# A minibinder against Helicobacter pullorum beta-lactamase

The target was a beta-lactamase from Helicobacter pullorum, represented by a sequence that may cover only one domain.

Target sequence: MKKSVFLILCLSGLAIAQQSNIYIYDGNAQSQAEAIWANWVEEFNYNKEACEAGRASACFKVGNAYRGGTGVKRSYKKSQEYFRKACKMGNEYGCMNMD

Starting minibinder, 88 residues: SEIEESKAVLREQEAYKAKKQAELKQAKKEYNAVDEDPEDGEISEKNGKEQMRLMMKIMTLKVKIKQLTKGIAQQKALIAAYEALAAQ

The two are predicted to dock like this:
Amino acid sequence: MKKSVFLILCLSGLAIAQQSNIYIYDGNAQSQAEAIWANWVEEFNYNKEACEAGRASACFKVGNAYRGGTGVKRSYKKSQEYFRKACKMGNEYGCMNMD
Amino acid sequence: SEIEESKAVLREQEAYKAKKQAELKQAKKEYNAVDEDPEDGEISEKNGKEQMRLMMKIMTLKVKIKQLTKGIAQQKALIAAYEALAAQ
Repeated sequence: MKKSVFLILCLSGLAIAQQSNIYIYDGNAQSQAEAIWANWVEEFNYNKEACEAGRASACFKVGNAYRGGTGVKRSYKKSQEYFRKACKMGNEYGCMNMD
Repeated sequence: SEIEESKAVLREQEAYKAKKQAELKQAKKEYNAVDEDPEDGEISEKNGKEQMRLMMKIMTLKVKIKQLTKGIAQQKALIAAYEALAAQ
């Protein structure tokens, strides 16, 4: 094996990891999506508790979560309730996102 | 040749990514169309399950597209390296 081909094969050791069958992405992608969802659920629960404890920015984040359905079932109604709550607590972004 | 074989792989990766992007666009359209206004508990629960199914589909497609985008960039870099060596 020529030295320049050996150097390419050393760099291609990284490319071999990249040459996975594209269909393998289907299984790996599902488990990664599930992990992201679990993290969003944890973030939502944390922000909901912080909002109940009086943190206006957390109330805005809860409103965003309901608007996008991130970590929680999407609900426009609840999104507006939490944006209004954040606004009443002095969070400008809550006020800006009320209809 | 290695270059031509690598370019064929790239074309297949790009075609697969385009297919997944089209599926993502459709899944987002379906997700946005799910009725959010509960009128009774059973209808609301059914819509909640459909929202969750579509959200997981969207997230999975986004991960696949991200992985394909990275793989395509790496394949392009590999092709460029082969072409540079061939030009010496």

The site had two main parts: a helical face running from target I22 to W40, and a region around the loop bearing target K73, R74 and S75. The binder met them with two helices and their connecting loop. Each round mutated the current lead, the best design up to that point. All structures and binding changes described here were computed predictions, not experimental observations.

## The rim and the helical face

Round 1 introduced S44D in binder helix 2, where serine had hydrogen-bonded to target K73. Predicted affinity was retained, and the starting design remained the current lead. Aspartate formed a salt bridge with the same lysine, apparently trading one polar interaction for another of similar worth.

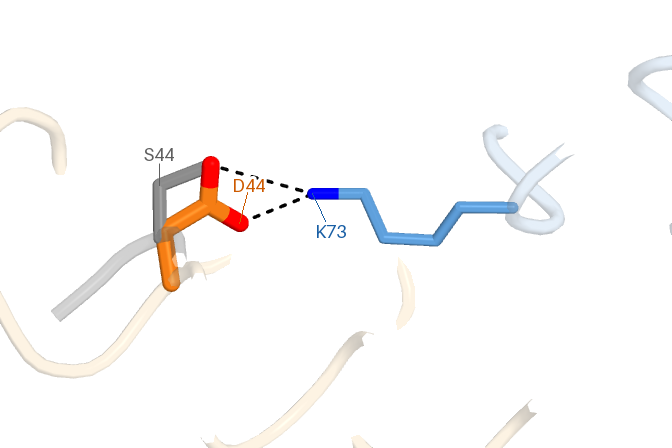
S44D beside target K73, with the old side chain gray, the new one orange and target residues blue. Each close-up shows one of several predicted models, with close polar atoms joined by dashes; the text goes by what most predictions agree on, which may be fewer bonds.

Round 2 tested M55L/Q74T in helix 2. Binder M55 had rested against target W37, while Q74 had no lasting partner. The variant was expected to bind less avidly than the current lead and was dropped. It could not be placed reliably on the target. Branched leucine may have fitted the tryptophan less well than flexible methionine, but neither mutation was tested alone.

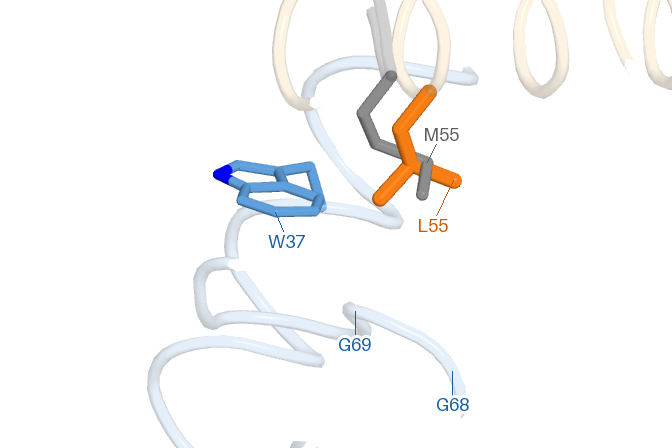
M55L with target W37, G68 and G69.

Round 3 made L85F near the end of helix 2, where leucine had made no regular contact. The predicted outcome for target engagement was essentially no change, and the mutation was not kept. Phenylalanine reached target S4 and L7, outside the main site, where added contact seemed to count for little.

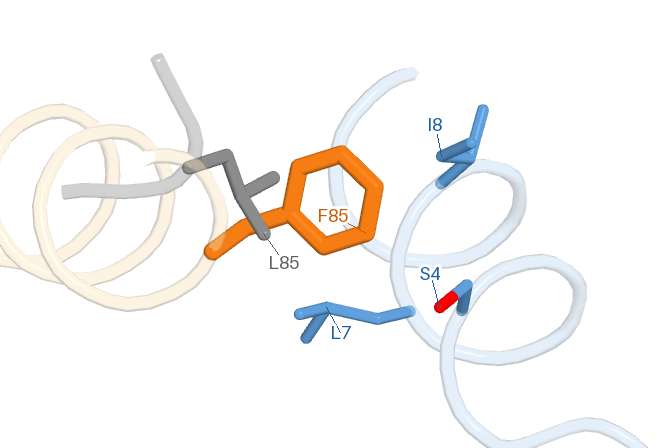
L85F with target S4, L7 and I8.

Round 4 combined M59L/L68V in helix 2. Binder M59 had lain among target A33, I36, W37 and W40, and L68 against target Y25. Modelled binding improved greatly, and the variant became the current lead. L59 touched target A33, I36 and W40, while V68 stayed on target Y25. New hydrogen bonds joined binder Q13 to target Y25 and binder Q67 to target N28. The shorter hydrophobic side chains may have seated the helices better, although the credit could not be divided between them.

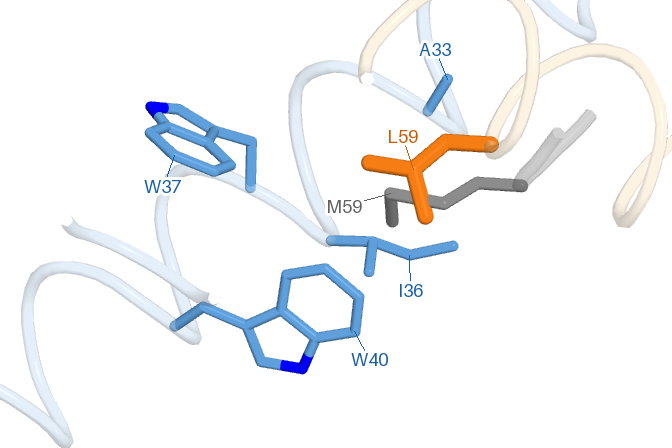
M59L among target A33, I36, W37 and W40.

## Around target R74

Round 5 brought Y31Q/V68L. Binder Y31, in helix 1, had lain against target R74, hydrogen-bonded to it through its own backbone, and bonded to the backbone of target G68. V68 had touched target Y25. Computed affinity was sharply lowered, and the pair was discarded. No dependable binding arrangement emerged. Losing the aromatic ring, restoring the larger leucine, or both could have been responsible.

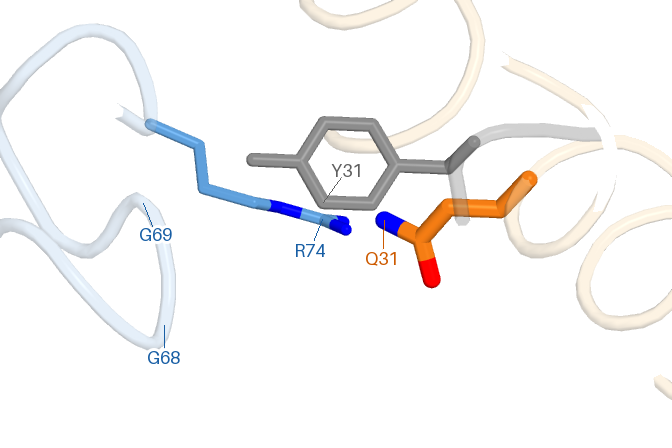
Y31Q with target G68, G69 and R74.

Round 6 placed E36P in the binder loop. Glutamate had formed a salt bridge with target R74, touched target S75 and Y76, and hydrogen-bonded to the latter's backbone. Predicted binding got better, and the mutation was carried forward. Proline nestled against target R74 and Y76, while binder D37 gained hydrogen bonds to target S75 and the Y76 backbone. Binder Q67 lost its bond to target N28. Proline restricts backbone motion and may have positioned its neighbour well enough to outweigh the lost interactions.

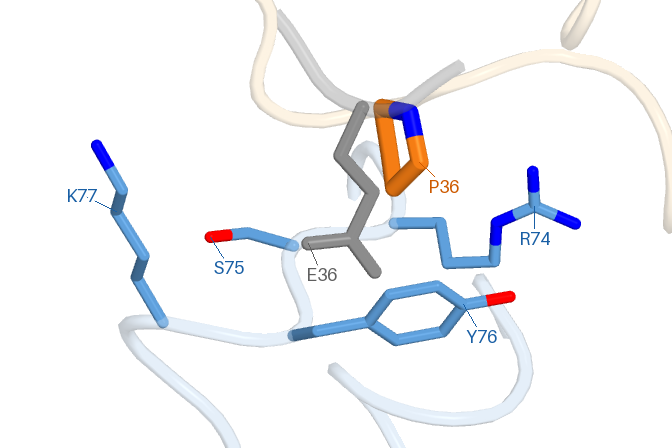
E36P with target R74, S75, Y76 and K77.

## Along binder helix 2

Round 7 tested L61I/V63A. Binder L61 had no persistent target contact, whereas V63 had sat against target A29 and Q32. Predicted affinity was greatly diminished, and the current lead stood. I61 remained unengaged and A63 kept the same partners, so the contacts alone did not explain the loss. Alanine may have underfilled the space, or isoleucine may have disturbed the binder's own packing.

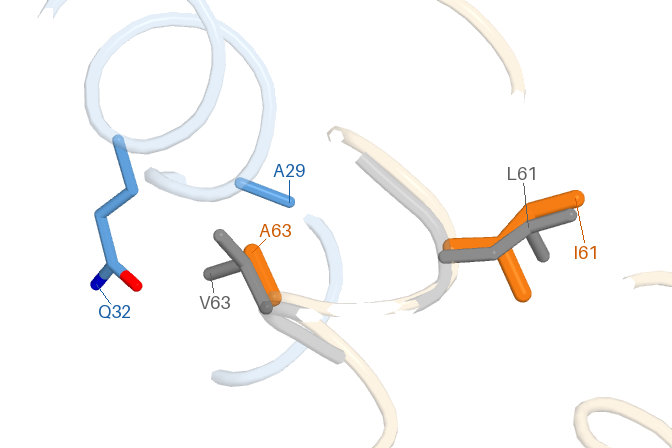
V63A and L61I with target A29 and Q32, the old binder overlaid on the new pose.

Round 8 introduced M52H/Q67K. Binder M52 had leaned on target W37, and Q67 by then only grazed target Q32. The variant was expected to bind more avidly and became the current lead. Histidine maintained the tryptophan contact, while lysine lay along target Y25 and hydrogen-bonded to target N28. Binder S44 also gained a backbone hydrogen bond with target K73. Lysine's long hydrocarbon stem and polar tip plausibly suited its two partners, but either mutation could have supplied the gain.

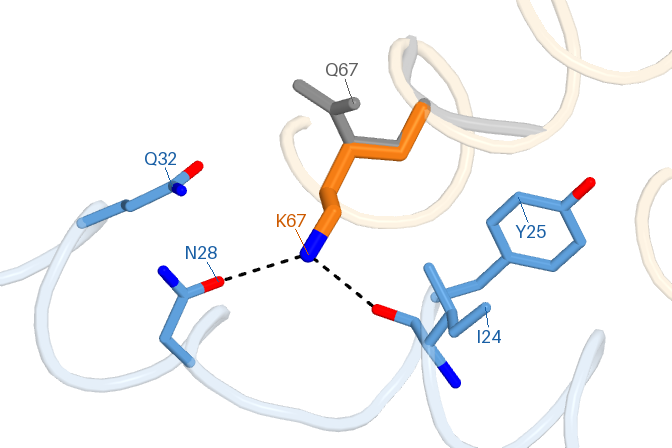
Q67K with target I24, Y25, N28 and Q32, the old binder overlaid on the new pose.

## Aromatic contacts on both sides

Round 9 made Y31E, replacing the binder tyrosine that had engaged target G68 and R74. The computed outcome for engagement was a loss, so tyrosine stayed. Glutamate kept the backbone hydrogen bond and added a salt bridge to target R74, but gave up the packing on that arginine and the bond to target G68. Binder D37 and S44 also lost some contact. Consistent with round 5, the ring and its hydroxyl appeared more useful than a flexible polar side chain, even one of complementary charge.

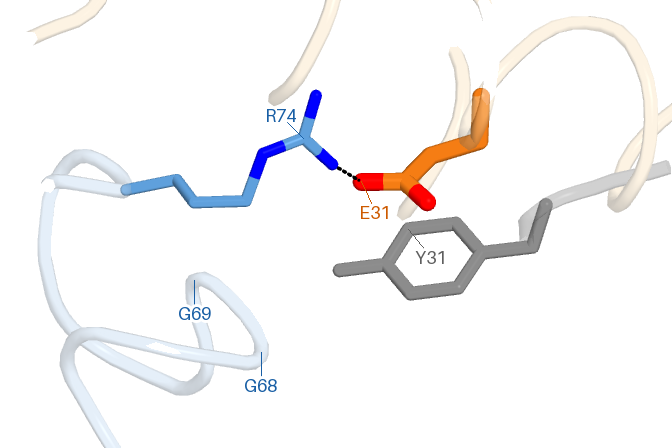
Y31E with target G68, G69 and R74.

Round 10 tried L59Y. In the current lead, this leucine touched target A33, I36, W37 and W40. Modelled binding deteriorated severely, and leucine was retained. The variant's position on the target was uncertain. A hydrophobic patch that accommodated methionine and leucine probably lacked room for a rigid ring with a polar hydroxyl.

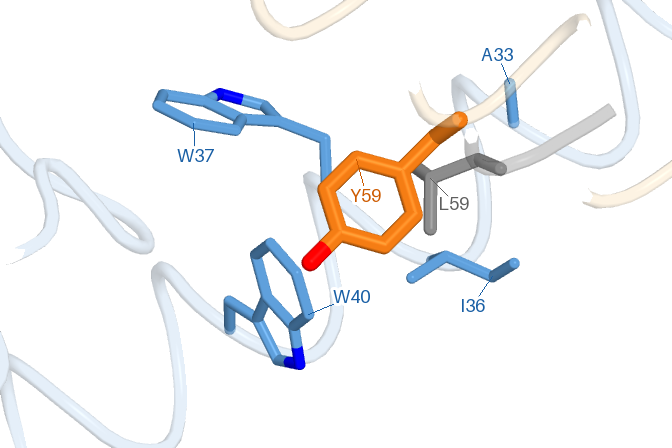
L59Y among target A33, I36, W37 and W40.

Round 11 combined E5F/Q13D in helix 1. Binder E5 had no stable partner, and Q13 had hydrogen-bonded to target Y25. Predicted affinity was neither appreciably raised nor lowered, and the pair was not adopted. F5 found no partner either. D13 preserved the hydrogen bond and also pressed against target Y25, a gain perhaps offset by the lost bond between binder K67 and target N28.

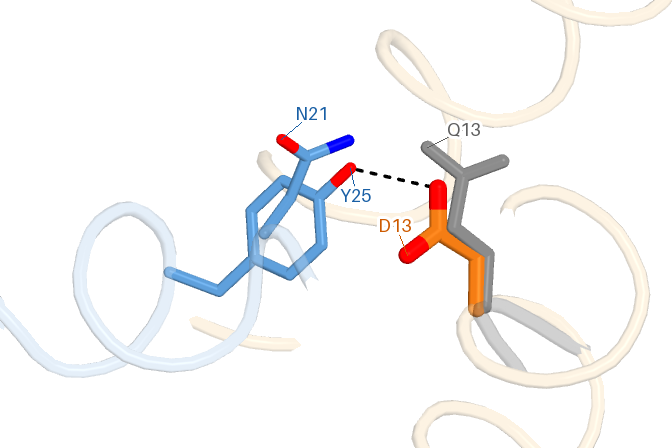
Q13D with target N21 and Y25, the old binder overlaid on the new pose.

Round 12 tested Y16K/V63T. Binder Y16, in helix 1, had covered target I22, Y25 and D26 and hydrogen-bonded to the last, while V63 had met target A29 and Q32. Predicted binding got much worse, and the variant was set aside. The binder shifted, with K16 disengaged, although T63 kept valine's partners. Binder Q13 and K67 lost their hydrogen bonds, and V68 left target Y25. Removing the ring may have loosened this whole end of the interface, though threonine's polarity could also have contributed.

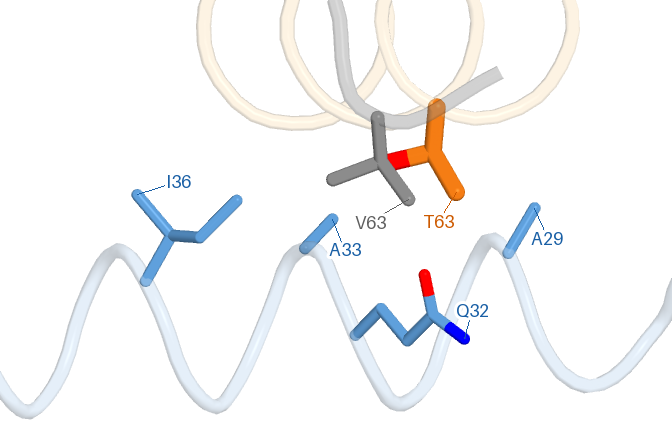
V63T with target A29, Q32, A33 and I36.

Round 13 introduced Y16E/Q51R. It replaced the same tyrosine over target I22, Y25 and D26, along with a helix 2 glutamine that had touched target R74 and bonded to its backbone. Computed affinity was greatly diminished, and neither mutation was kept. No trustworthy model of the complex resulted. Besides removing the ring, the pair may have brought like charges together: glutamate near target D26 and arginine near target R74.

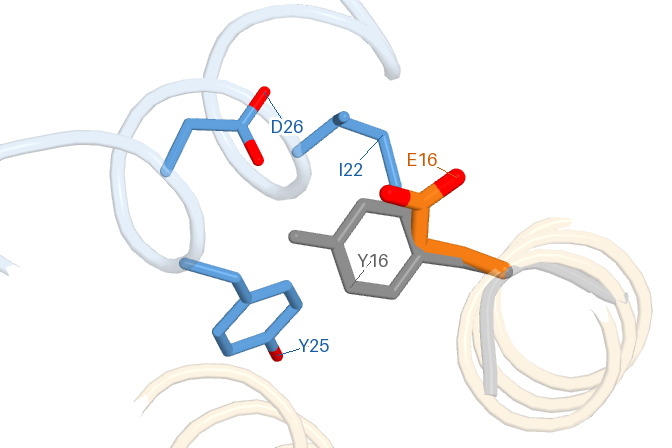
Y16E with target I22, Y25 and D26, the variant overlaid on the earlier design's pose.

## The central helix and the target loop

Round 14 made M56L in helix 2, where methionine had spanned target A33, E34 and W37. The variant was expected to bind about as well as the current lead and did not replace it. Leucine lost target A33 but held the other partners, suggesting some latitude in side-chain shape.

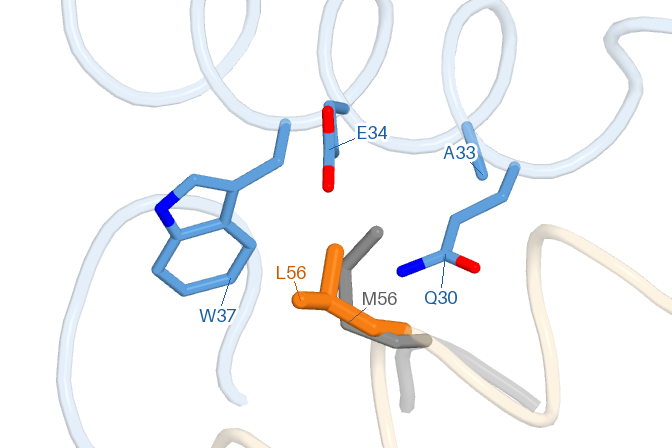
M56L with target Q30, A33, E34 and W37.

Round 15 tried S44E, at a serine whose side chain and backbone had both hydrogen-bonded to target K73. The predicted outcome was no real change in engagement, and serine stayed. A salt bridge replaced those bonds. As with aspartate, the charge pair may have offered little because water competes for such groups.

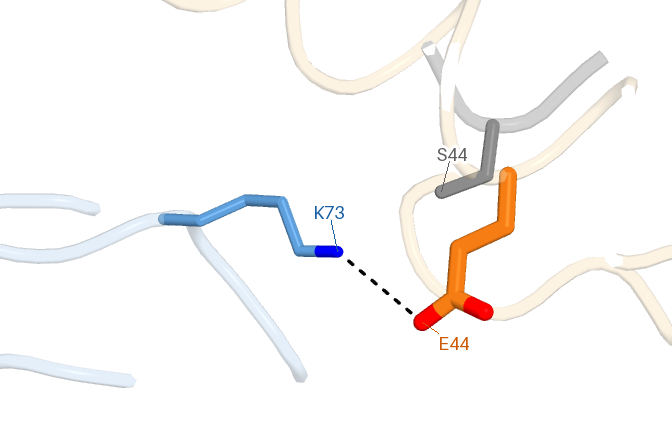
S44E beside target K73.

Round 16 combined D37V/T60I. In the binder loop, D37 had touched target S75 and K77 and hydrogen-bonded to target S75 and the backbone of Y76 and K77. In helix 2, T60 had touched target A29 and bonded to target Q30. Modelled binding deteriorated sharply, and the pair was discarded. V37 made no lasting contact, binder P36 left target Y76, and binder S44 lost its bonds to target K73. I60 met target A29 and Q30 without a hydrogen bond. Loss of the loop's polar network was a plausible cause, although the effect of T60I could not be separated.

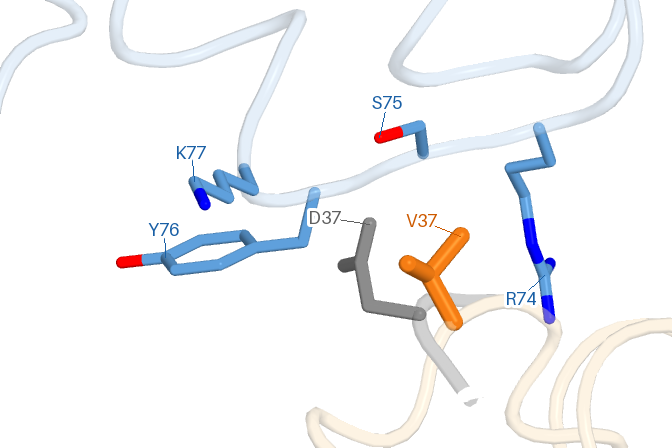
D37V with target R74, S75, Y76 and K77.

## The whole interface

The best design came from round 8 and carried E36P/M52H/M59L/Q67K/L68V. It was predicted to bind far better than the start, with a confidently modelled interface.

Final sequence: SEIEESKAVLREQEAYKAKKQAELKQAKKEYNAVDPDPEDGEISEKNGKEQHRLMMKILTLKVKIKKVTKGIAQQKALIAAYEALAAQ

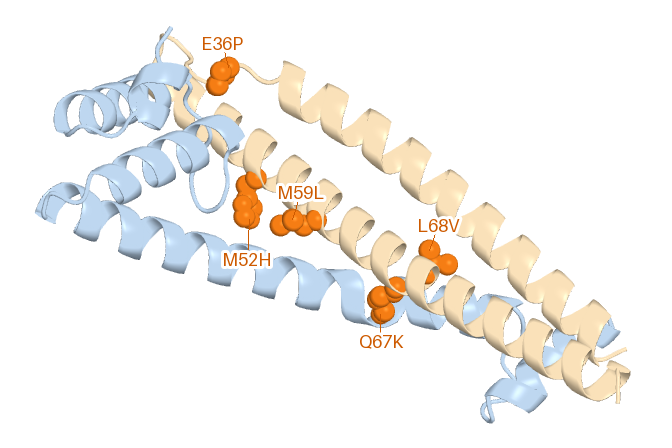
The final complex, with the target pale blue, the binder pale orange and side chains that differ from the start as orange spheres.

Along the target's helical face, the predictions favored compact hydrophobic side chains at binder L59, V63 and V68, with H52, M55 and M56 gathered around target W37. Near target Y25, they favored designs with an aromatic Y16 and a long, polar-tipped K67. At the target loop, they favored binder Y31 for its ring and hydroxyl, a rigid P36, and hydrogen bonding from D37 and Q51. Several of these preferences rested on paired mutations and were correspondingly less certain.

The clearest things to avoid were tyrosine at binder position 59 and glutamate at 31. Paired mutations also cautioned against leucine at 55, a smaller or polar residue at 63, charges at 16 and 51, and hydrophobic replacements at 37 and 60. An added salt bridge at 44 or peripheral packing at 85 brought no predicted benefit.